Our target is an LRRNT domain-containing protein from Spiruromorpha: MSQMINFNLFATFYLSVILPTIHGYVFPCLDECQCDTDDEVIYCHNGRRTTLELPDIRLRGFIVIGLTNNAIEKLPDEKSILELFPDLMAIDVEGNAQFDCESLKGYKKIKICDFQCQVNKHYKILYNYVVKLWKILKMKYDDIDKEKIIKDVKDFFVNIAKKIEELHTK

Our starting design is a minibinder of 71 residues: MDDELREFLRSFRQAWEYRRFLPGGPAHRQYQRDKAAAASGPGTPAERARRVRRVRRRRRRDLIAFIRRLP

Computed backbone of the complex, before any changes:
């Protein structure tokens, strides 16, 4: 018992103090995550997590937490996260099918990265713009030739497609 | 151009570029290749370690700059 405890203390000291001061260091952390001090990233991918587990002690020196392909619906509040991860800049939650995109309103300093949430936000903006345009056209051109309206809508989508293509080539 | 449309186009481009930095994305793969090349190139172990540190520092700078541009 006491020899096993002393061996574990020496191994812990070596792995946590001496080895990182010479090289980059990767250690298990949180709930089955990999804390990589070399990349400054915590890798928590491909699990079954429903939230980000906050550590008991402050973990400095990590700028990104990757939580892709889990079952996360929402994250802890930003203040609680930054207290324990003071250098954190971004959290990647891609592939969390049930993630609550509305919960992102509370995050001002940390960038929460989810492509689906970004697309959903932009789709809503585009929908509102199309509805606004339809109201204007209907009010101004109640007696307009139906074929002209169809052509104008087609030309509008062609122009949007060209603008999207320009964004890809930049 | 309408401010709403401009914001949509900017945000869509940023969301597309977001994929570049994910594990498995082009920027992450390039970083891993650059790090491996620096570690296995010519020179003493100390010289290789210095090259790896430079690659890592550049990657950190680029990643932070990219994160700051996100909406």
């Amino acid at each position: 018992m006491s020899q096993m405890i002393n061996f574990n203390l020496f191994a812990t000291f070596y792995l946590s103090v001496i080895l990182p001061t010479i090289h980059g260091y990767v250690f298990p952390c949180l709930d089955e995550c990999q804390c990589d001090t070399d990349d400054e990233v915590i890798y928590c991918h491909n699990g079954r997590r429903t939230t980000l587990e906050l550590p008991d002690i402050r973990l400095r020196g990590f700028i990104v937490i990757g939580l892709t392909n889990n079952a996360i619906e929402k994250l802890p509040d930003e203040k609680s996260i930054l207290e324990l991860f003071p250098d954190l800049m971004a959290i990647d939650v891609e592939g969390n099918a049930q993630f609550d995109c509305e919960s992102l309103k509370g995050y001002k300093k940390i960038k929460i990265c989810d492509f689906q949430c970004q697309v959903n936000k932009h789709y809503k903006i585009l929908y509102n713009y199309v509805v606004k345009l339809w109201k204007i056209l209907k009010m101004k051109y109640d007696d307009i030739d139906k074929e002209k309206i169809i052509k104008d809508v087609k030309d509008f989508f062609v122009n949007i497609a060209k603008k999207i293509e320009e964004l890809h080539t930049k | 151009m309408d401010d709403e449309l401009r914001e949509f186009l900017r945000s869509f481009r940023q969301a597309w570029e977001y994929r570049r930095f994910l594990p498995g994305g082009p920027a992450h793969r390039q970083y891993q290749r650059d790090k491996a090349a620096a570690a296995s190139g010519p020179g003493t172990p100390a010289e290789r370690a210095r090259r790896v540190r430079r690659v890592r520092r550049r990657r950190r700078r680029d990643l932070i700059a990219f994160i700051r541009r996100l909406p």

Let's look at the site. The binder's first helix lies against a helical stretch of the target that includes F115, Q118 and H122. Its second and third helices meet the target's acidic D38, D39 and E40, and the third continues across target I63, V64 and M89.

Every structure and every effect on binding here is computed, with no experiment behind it. Each trial makes substitutions in the best binder so far, which we'll call the template.

## Trial 1: Q32L and P71R

It seems from the prediction that the Q32L, P71R variant binds about as strongly as the template. Both original residues only graze the target. L32 has no lasting contact, and R71 merely brushes target K111. The pose shifts, and we keep the starting design.

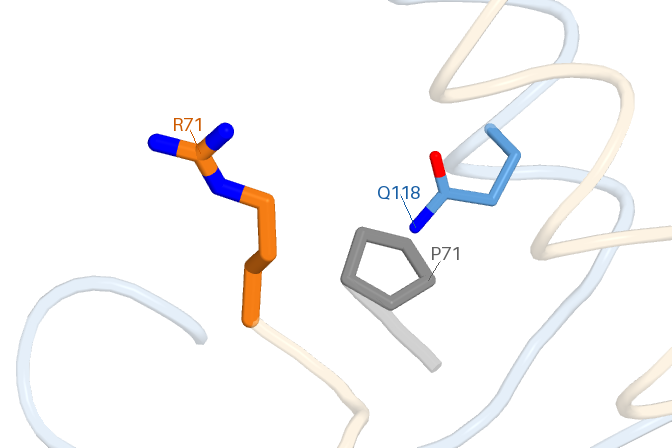
Here is P71R beside target Q118, with the old side chain gray, the new one orange and the target's residues blue. These views use one predicted model apiece and draw its polar contacts as dashes; the text follows the consensus of the predictions, so the two can differ.

## Trial 2: Y18L and A49Y

If you make Y18L and A49Y, predicted binding goes up. In helix 1, leucine rests against target C113, as tyrosine does before the substitution. In helix 3, Y49 reaches target I22, where alanine has no steady partner. The pose shifts too, bringing binder F12 onto target I164. We can't divide the credit, and both substitutions enter the template.

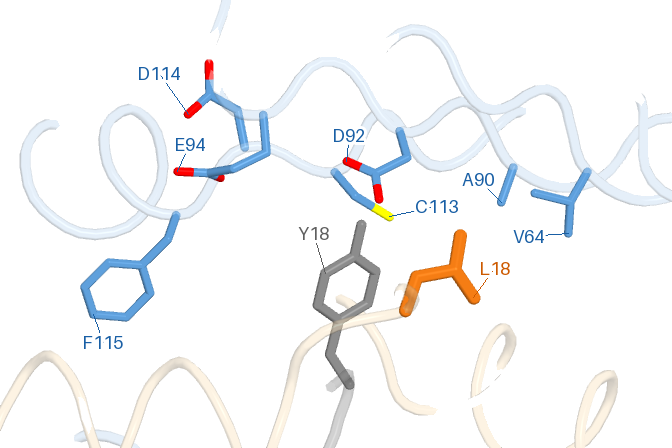
Y18L is shown with target residues including D92, C113 and F115.

## Trial 3: L22M

Consider L22M, which is predicted to improve binding. Leucine in this binder loop touches target V41. Methionine, in a shifted pose, lies across target V64, A90, D92 and C113, and neighbouring binder P23 also meets V64. A longer, flexible, uncharged side chain probably fits this largely nonpolar strand surface better. We carry M22 forward.

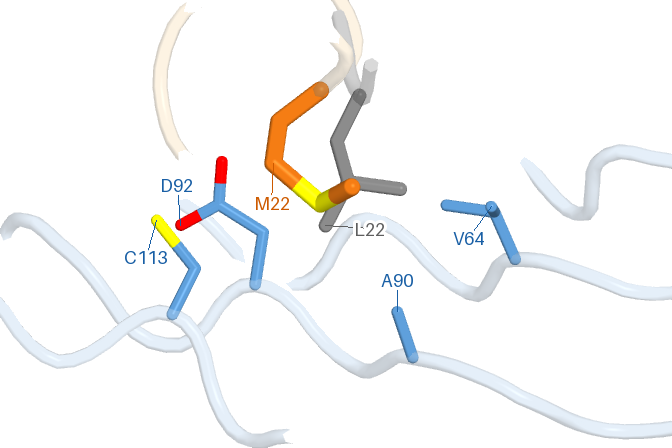
L22M is shown among target V64, A90, D92 and C113, with the old binder laid onto the new pose.

## Trial 4: R20Y and Y31H

R20Y with Y31H appears to impair modelled binding. Position 20 has no stable contact either way. At 31, histidine keeps the hydrogen bond to target D39 but loses tyrosine's packing against it. The smaller ring may be the cost, though we can't exclude an indirect effect of R20Y. The template stands.

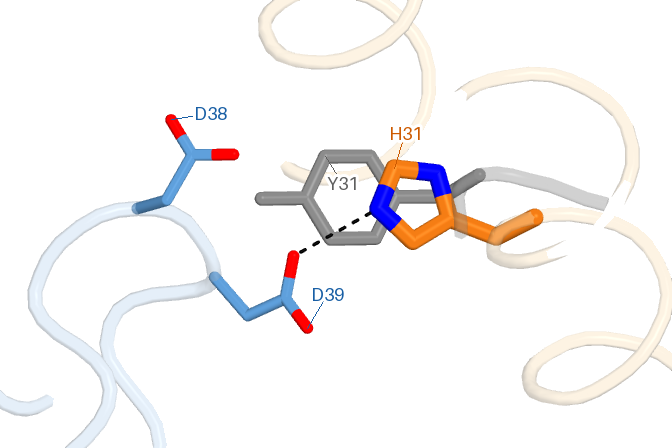
Y31H appears beside target D38 and D39.

## Trial 5: E4K and A15L

The E4K, A15L variant is predicted to bind far less strongly than the template. Position 4 loses its contact with target I125. Position 15 keeps target Q118 but trades F115 for C113, while binder R19 and M22 both lose C113. Leucine may be crowding them out, although the charge reversal could also matter. We keep neither.

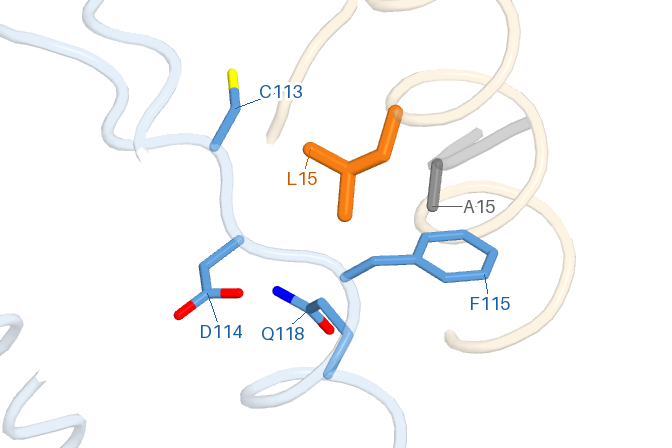
A15L is drawn with target C113, D114, F115 and Q118.

## Trial 6: M22K and R59E

Make M22K and R59E, and computed binding goes down sharply. K22 forms salt bridges with target D92 and E94 but gives up methionine's packing on V64, A90 and C113. E59 loses arginine's hydrogen bond to the target's D39 backbone and puts negative charge near an acidic loop. The new salt bridges apparently can't compensate, so the template stays.

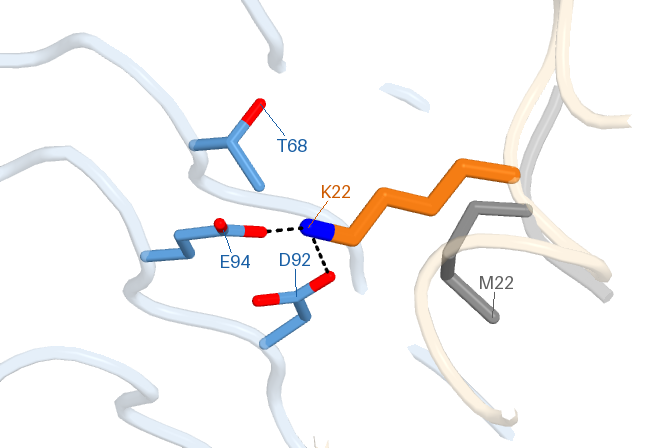
M22K is shown near target T68, D92 and E94, with the old binder laid onto the new pose.

## Trial 7: I64V

Now consider I64V, which leaves predicted binding about where it is. Both side chains sit against target M89, so isoleucine's extra carbon seems to add little. The template keeps I64.

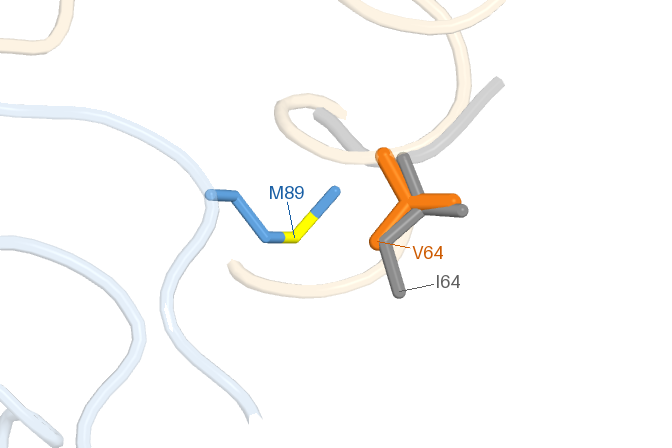
I64V appears next to target M89.

## Trial 8: P23M and G24V

P23M with G24V appears to impair computed binding severely. M23 keeps proline's contact with target V64, loses Y43 and gains a backbone hydrogen bond to D92. V24 hardly reaches the target. The pose shifts, and binder H28 loses its hydrogen bond to target Y43. Proline and glycine have unusual backbone preferences, so replacing both may reshape the loop. We discard the pair.

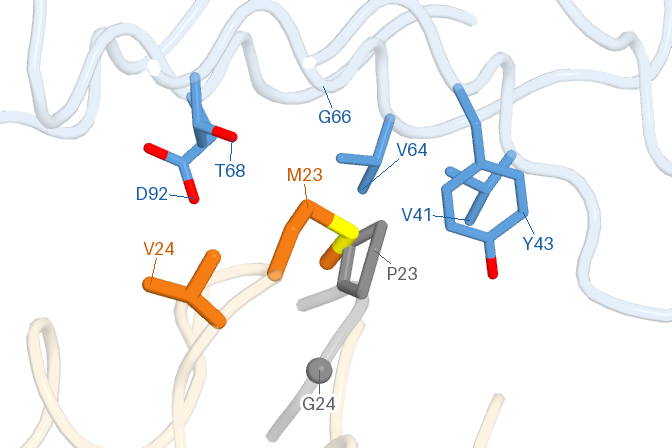
P23M and G24V are drawn with target residues including Y43, V64, T68 and D92.

## Trial 9: R59H

It seems that the R59H variant binds about as strongly as the template in the model. Histidine loses the hydrogen bond to the target's D39 backbone, while binder R56 gains one to the backbone of target D38. That may compensate, or the original bond may matter little. We stay with R59.

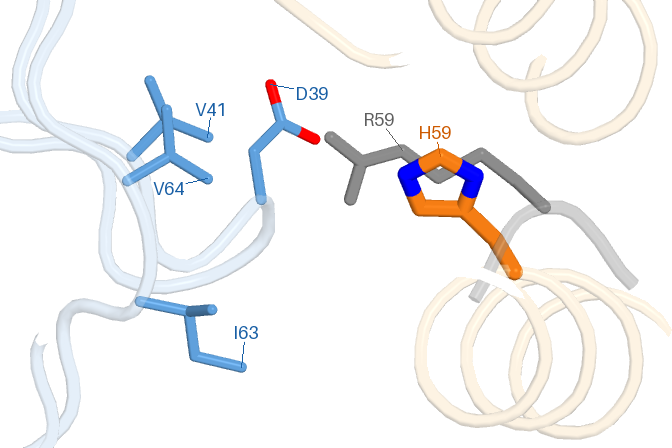
R59H is shown with target D39, V41, I63 and V64.

## Trial 10: K35L and I67V

If you make K35L and I67V, predicted binding falls a long way. Leucine touches target D38 but can't replace lysine's salt bridges to D38 and D39. The shorter V67 still meets target K111 but no longer reaches M89. Either loss could explain the drop, and neither substitution is kept.

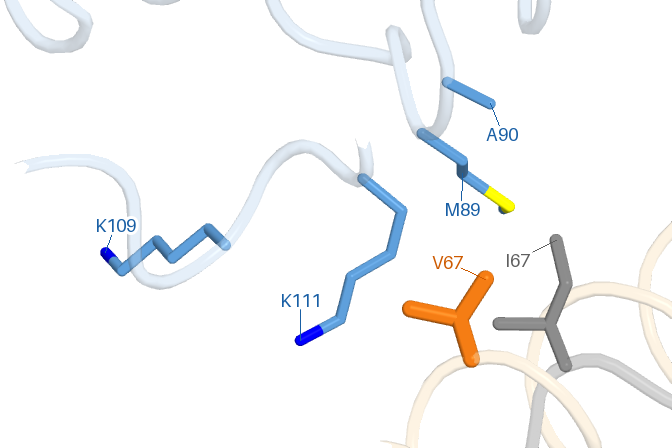
I67V appears among target M89, A90, K109 and K111.

## Trial 11: S11D

Take S11D, which is expected to leave binding essentially alone. Serine rests against target H122, whereas aspartate hydrogen bonds to it and forms a salt bridge with target K121. Why no gain? Perhaps pulling water away from the charges costs as much as pairing them returns. The template keeps serine.

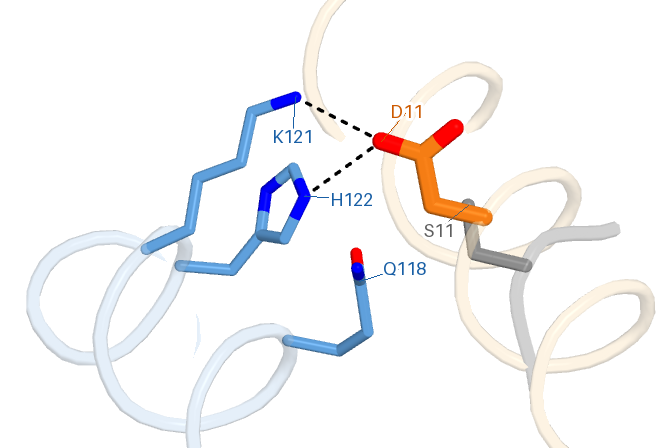
S11D is drawn beside target Q118, K121 and H122.

## Trial 12: Y31R and Y49H

Together, Y31R and Y49H appear to weaken modelled binding greatly. R31 still lies against target D39, now hydrogen bonding to its backbone. H49 loses the contact that tyrosine makes with target H23 in this template. These modest changes don't fully explain so large a drop. Both tyrosines stay.

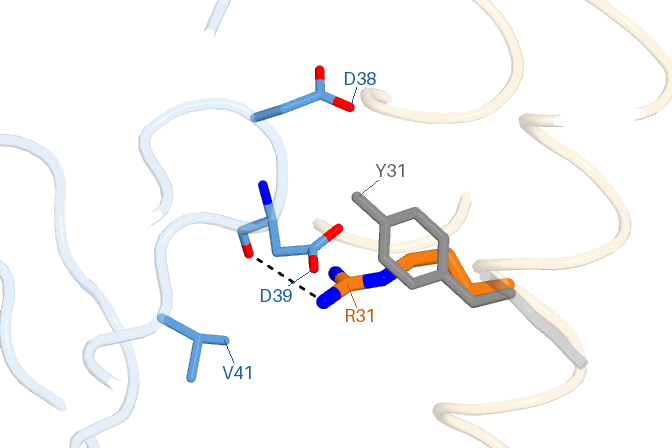
Y31R is shown with target D38, D39 and V41.

## Trial 13: Q32S and R60E

The Q32S, R60E variant is computed to bind far less strongly than the template. The template's Q32 hydrogen bonds to target D39 and Y43, and its R60 forms a salt bridge with target E40. The variant can't be placed reliably, so its contacts are unknown. Serine may be too short, and glutamate would plausibly repel E40. We keep neither.

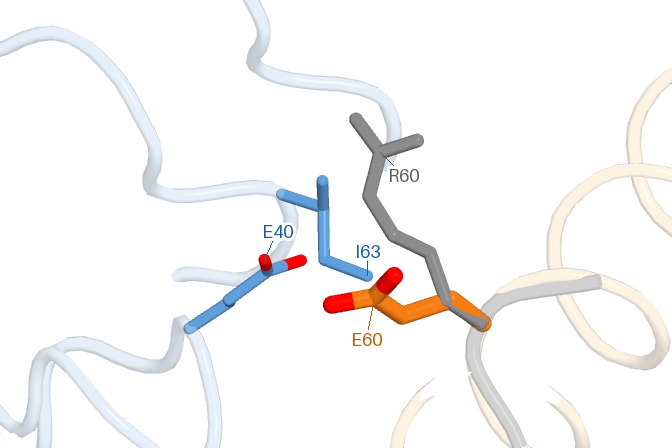
R60E is drawn with target E40 and I63.

## Trial 14: R19T and Q32R

Make R19T and Q32R, and predicted binding drops steeply. Binder R19 can pair with target D92 and lie along E94, C113 and H168, while threonine only skims target F115. R32 keeps a hydrogen bond to target Y43 and forms a salt bridge with D39. That points toward losing R19 as the problem, but the pose also shifts and we can't separate the two. The template is unchanged.

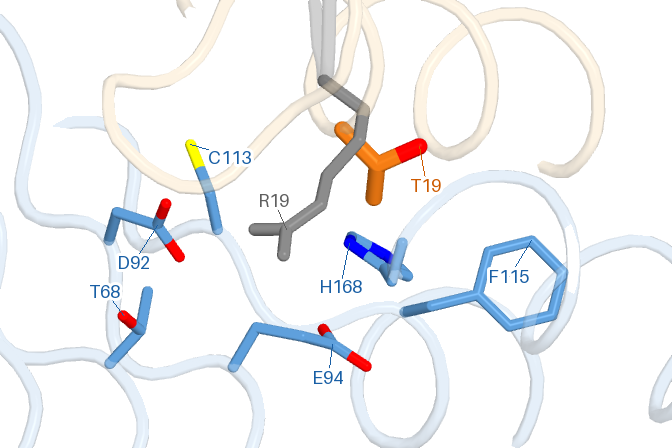
R19T appears with target residues including D92, E94, C113 and F115.

## Trial 15: R19Y and M22E

Consider R19Y with M22E, a pair predicted to make binding much worse. The binder adopts a different pose. Y19 finds no steady partner, and E22 leaves methionine's patch for target H45 and T68. Removing a positive charge and adding a negative one near target D92 and E94 probably disfavors the original arrangement. We retain R19 and M22.

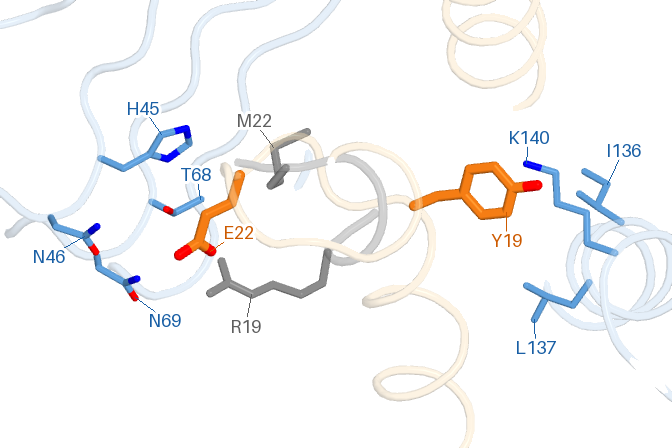
M22E and R19Y are shown with target residues including H45 and T68, with the old binder laid onto the new pose.

## Trial 16: R56F and L70F

R56F with L70F appears to impair computed binding heavily. F56 lies against target D39 and E40 but loses arginine's salt bridge to D38. Position 70 exchanges packing against target K111 for a backbone hydrogen bond to it. A nonpolar ring among acidic groups is a plausible cause, though L70F may contribute. Neither goes forward.

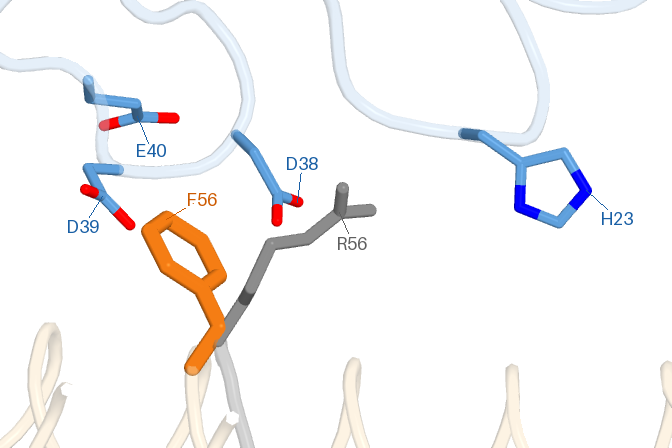
R56F is drawn with target H23, D38, D39 and E40.

## Trial 17: F8A and A15I

It seems from the prediction that the F8A, A15I variant binds more strongly than the template. A8 still touches target H122, and I15 puts a larger nonpolar side chain against alanine's partners, target F115 and Q118. Binder F12 also gains a contact with Q118. Redistributing bulk along helix 1 may seat it better, but we can credit only the pair. Both join the template.

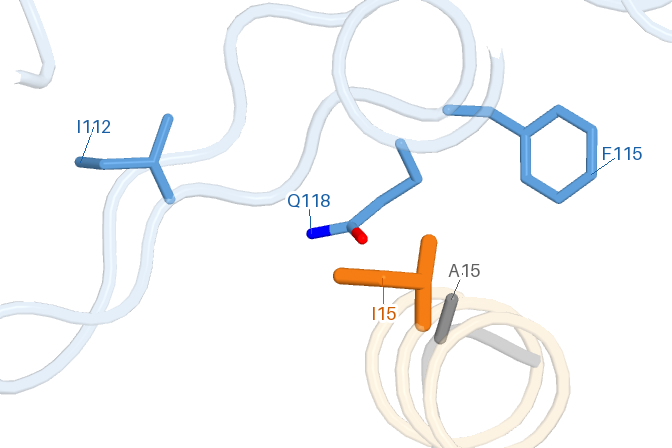
A15I appears beside target I112, F115 and Q118.

## What this target wants

The best design carries F8A, A15I, Y18L, L22M and A49Y. Its interface is confidently modelled, and it is predicted to bind far better than the start.

Here is its sequence: MDDELREALRSFRQIWELRRFMPGGPAHRQYQRDKAAAASGPGTPAERYRRVRRVRRRRRRDLIAFIRRLP

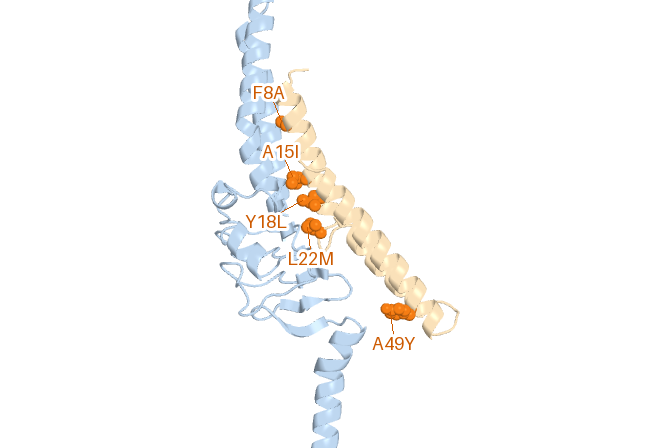
The whole final complex has the target in pale blue and the binder in pale orange, with side chains that differ from the start as orange spheres.

So what do the predictions favor? Along helix 1, they favor nonpolar side chains that fit together. Binder F12 and I15 cover target F115 and Q118, L18 meets C113, and alanine suffices at 8 alongside I15. Bulk at 15 is no guarantee, since leucine there, paired with E4K, fares far worse.

At the target's strands, they favor methionine at binder position 22, the one gain we can assign to a single substitution. Nearby, they favor keeping the binder's long, positive R19 and its P23 and G24. Both variants with a charge at 22 fare far worse, though each carries a second change.

Around target D38, D39 and E40, they favor positive side chains at binder 35, 56 and 60, with Y31 and Q32 supplying hydrogen bonds. Further along, the binder's nonpolar L63, I64 and I67 cover target I63 and M89. Binder positions 11, 59 and 64 tolerate the single substitutions tried, without gain.

The warnings come from paired substitutions, so treat them as inferences: avoid charging the binder's position 22, replacing its loop proline and glycine together, or putting nonpolar or acidic side chains where it forms salt bridges with the target's acidic patch.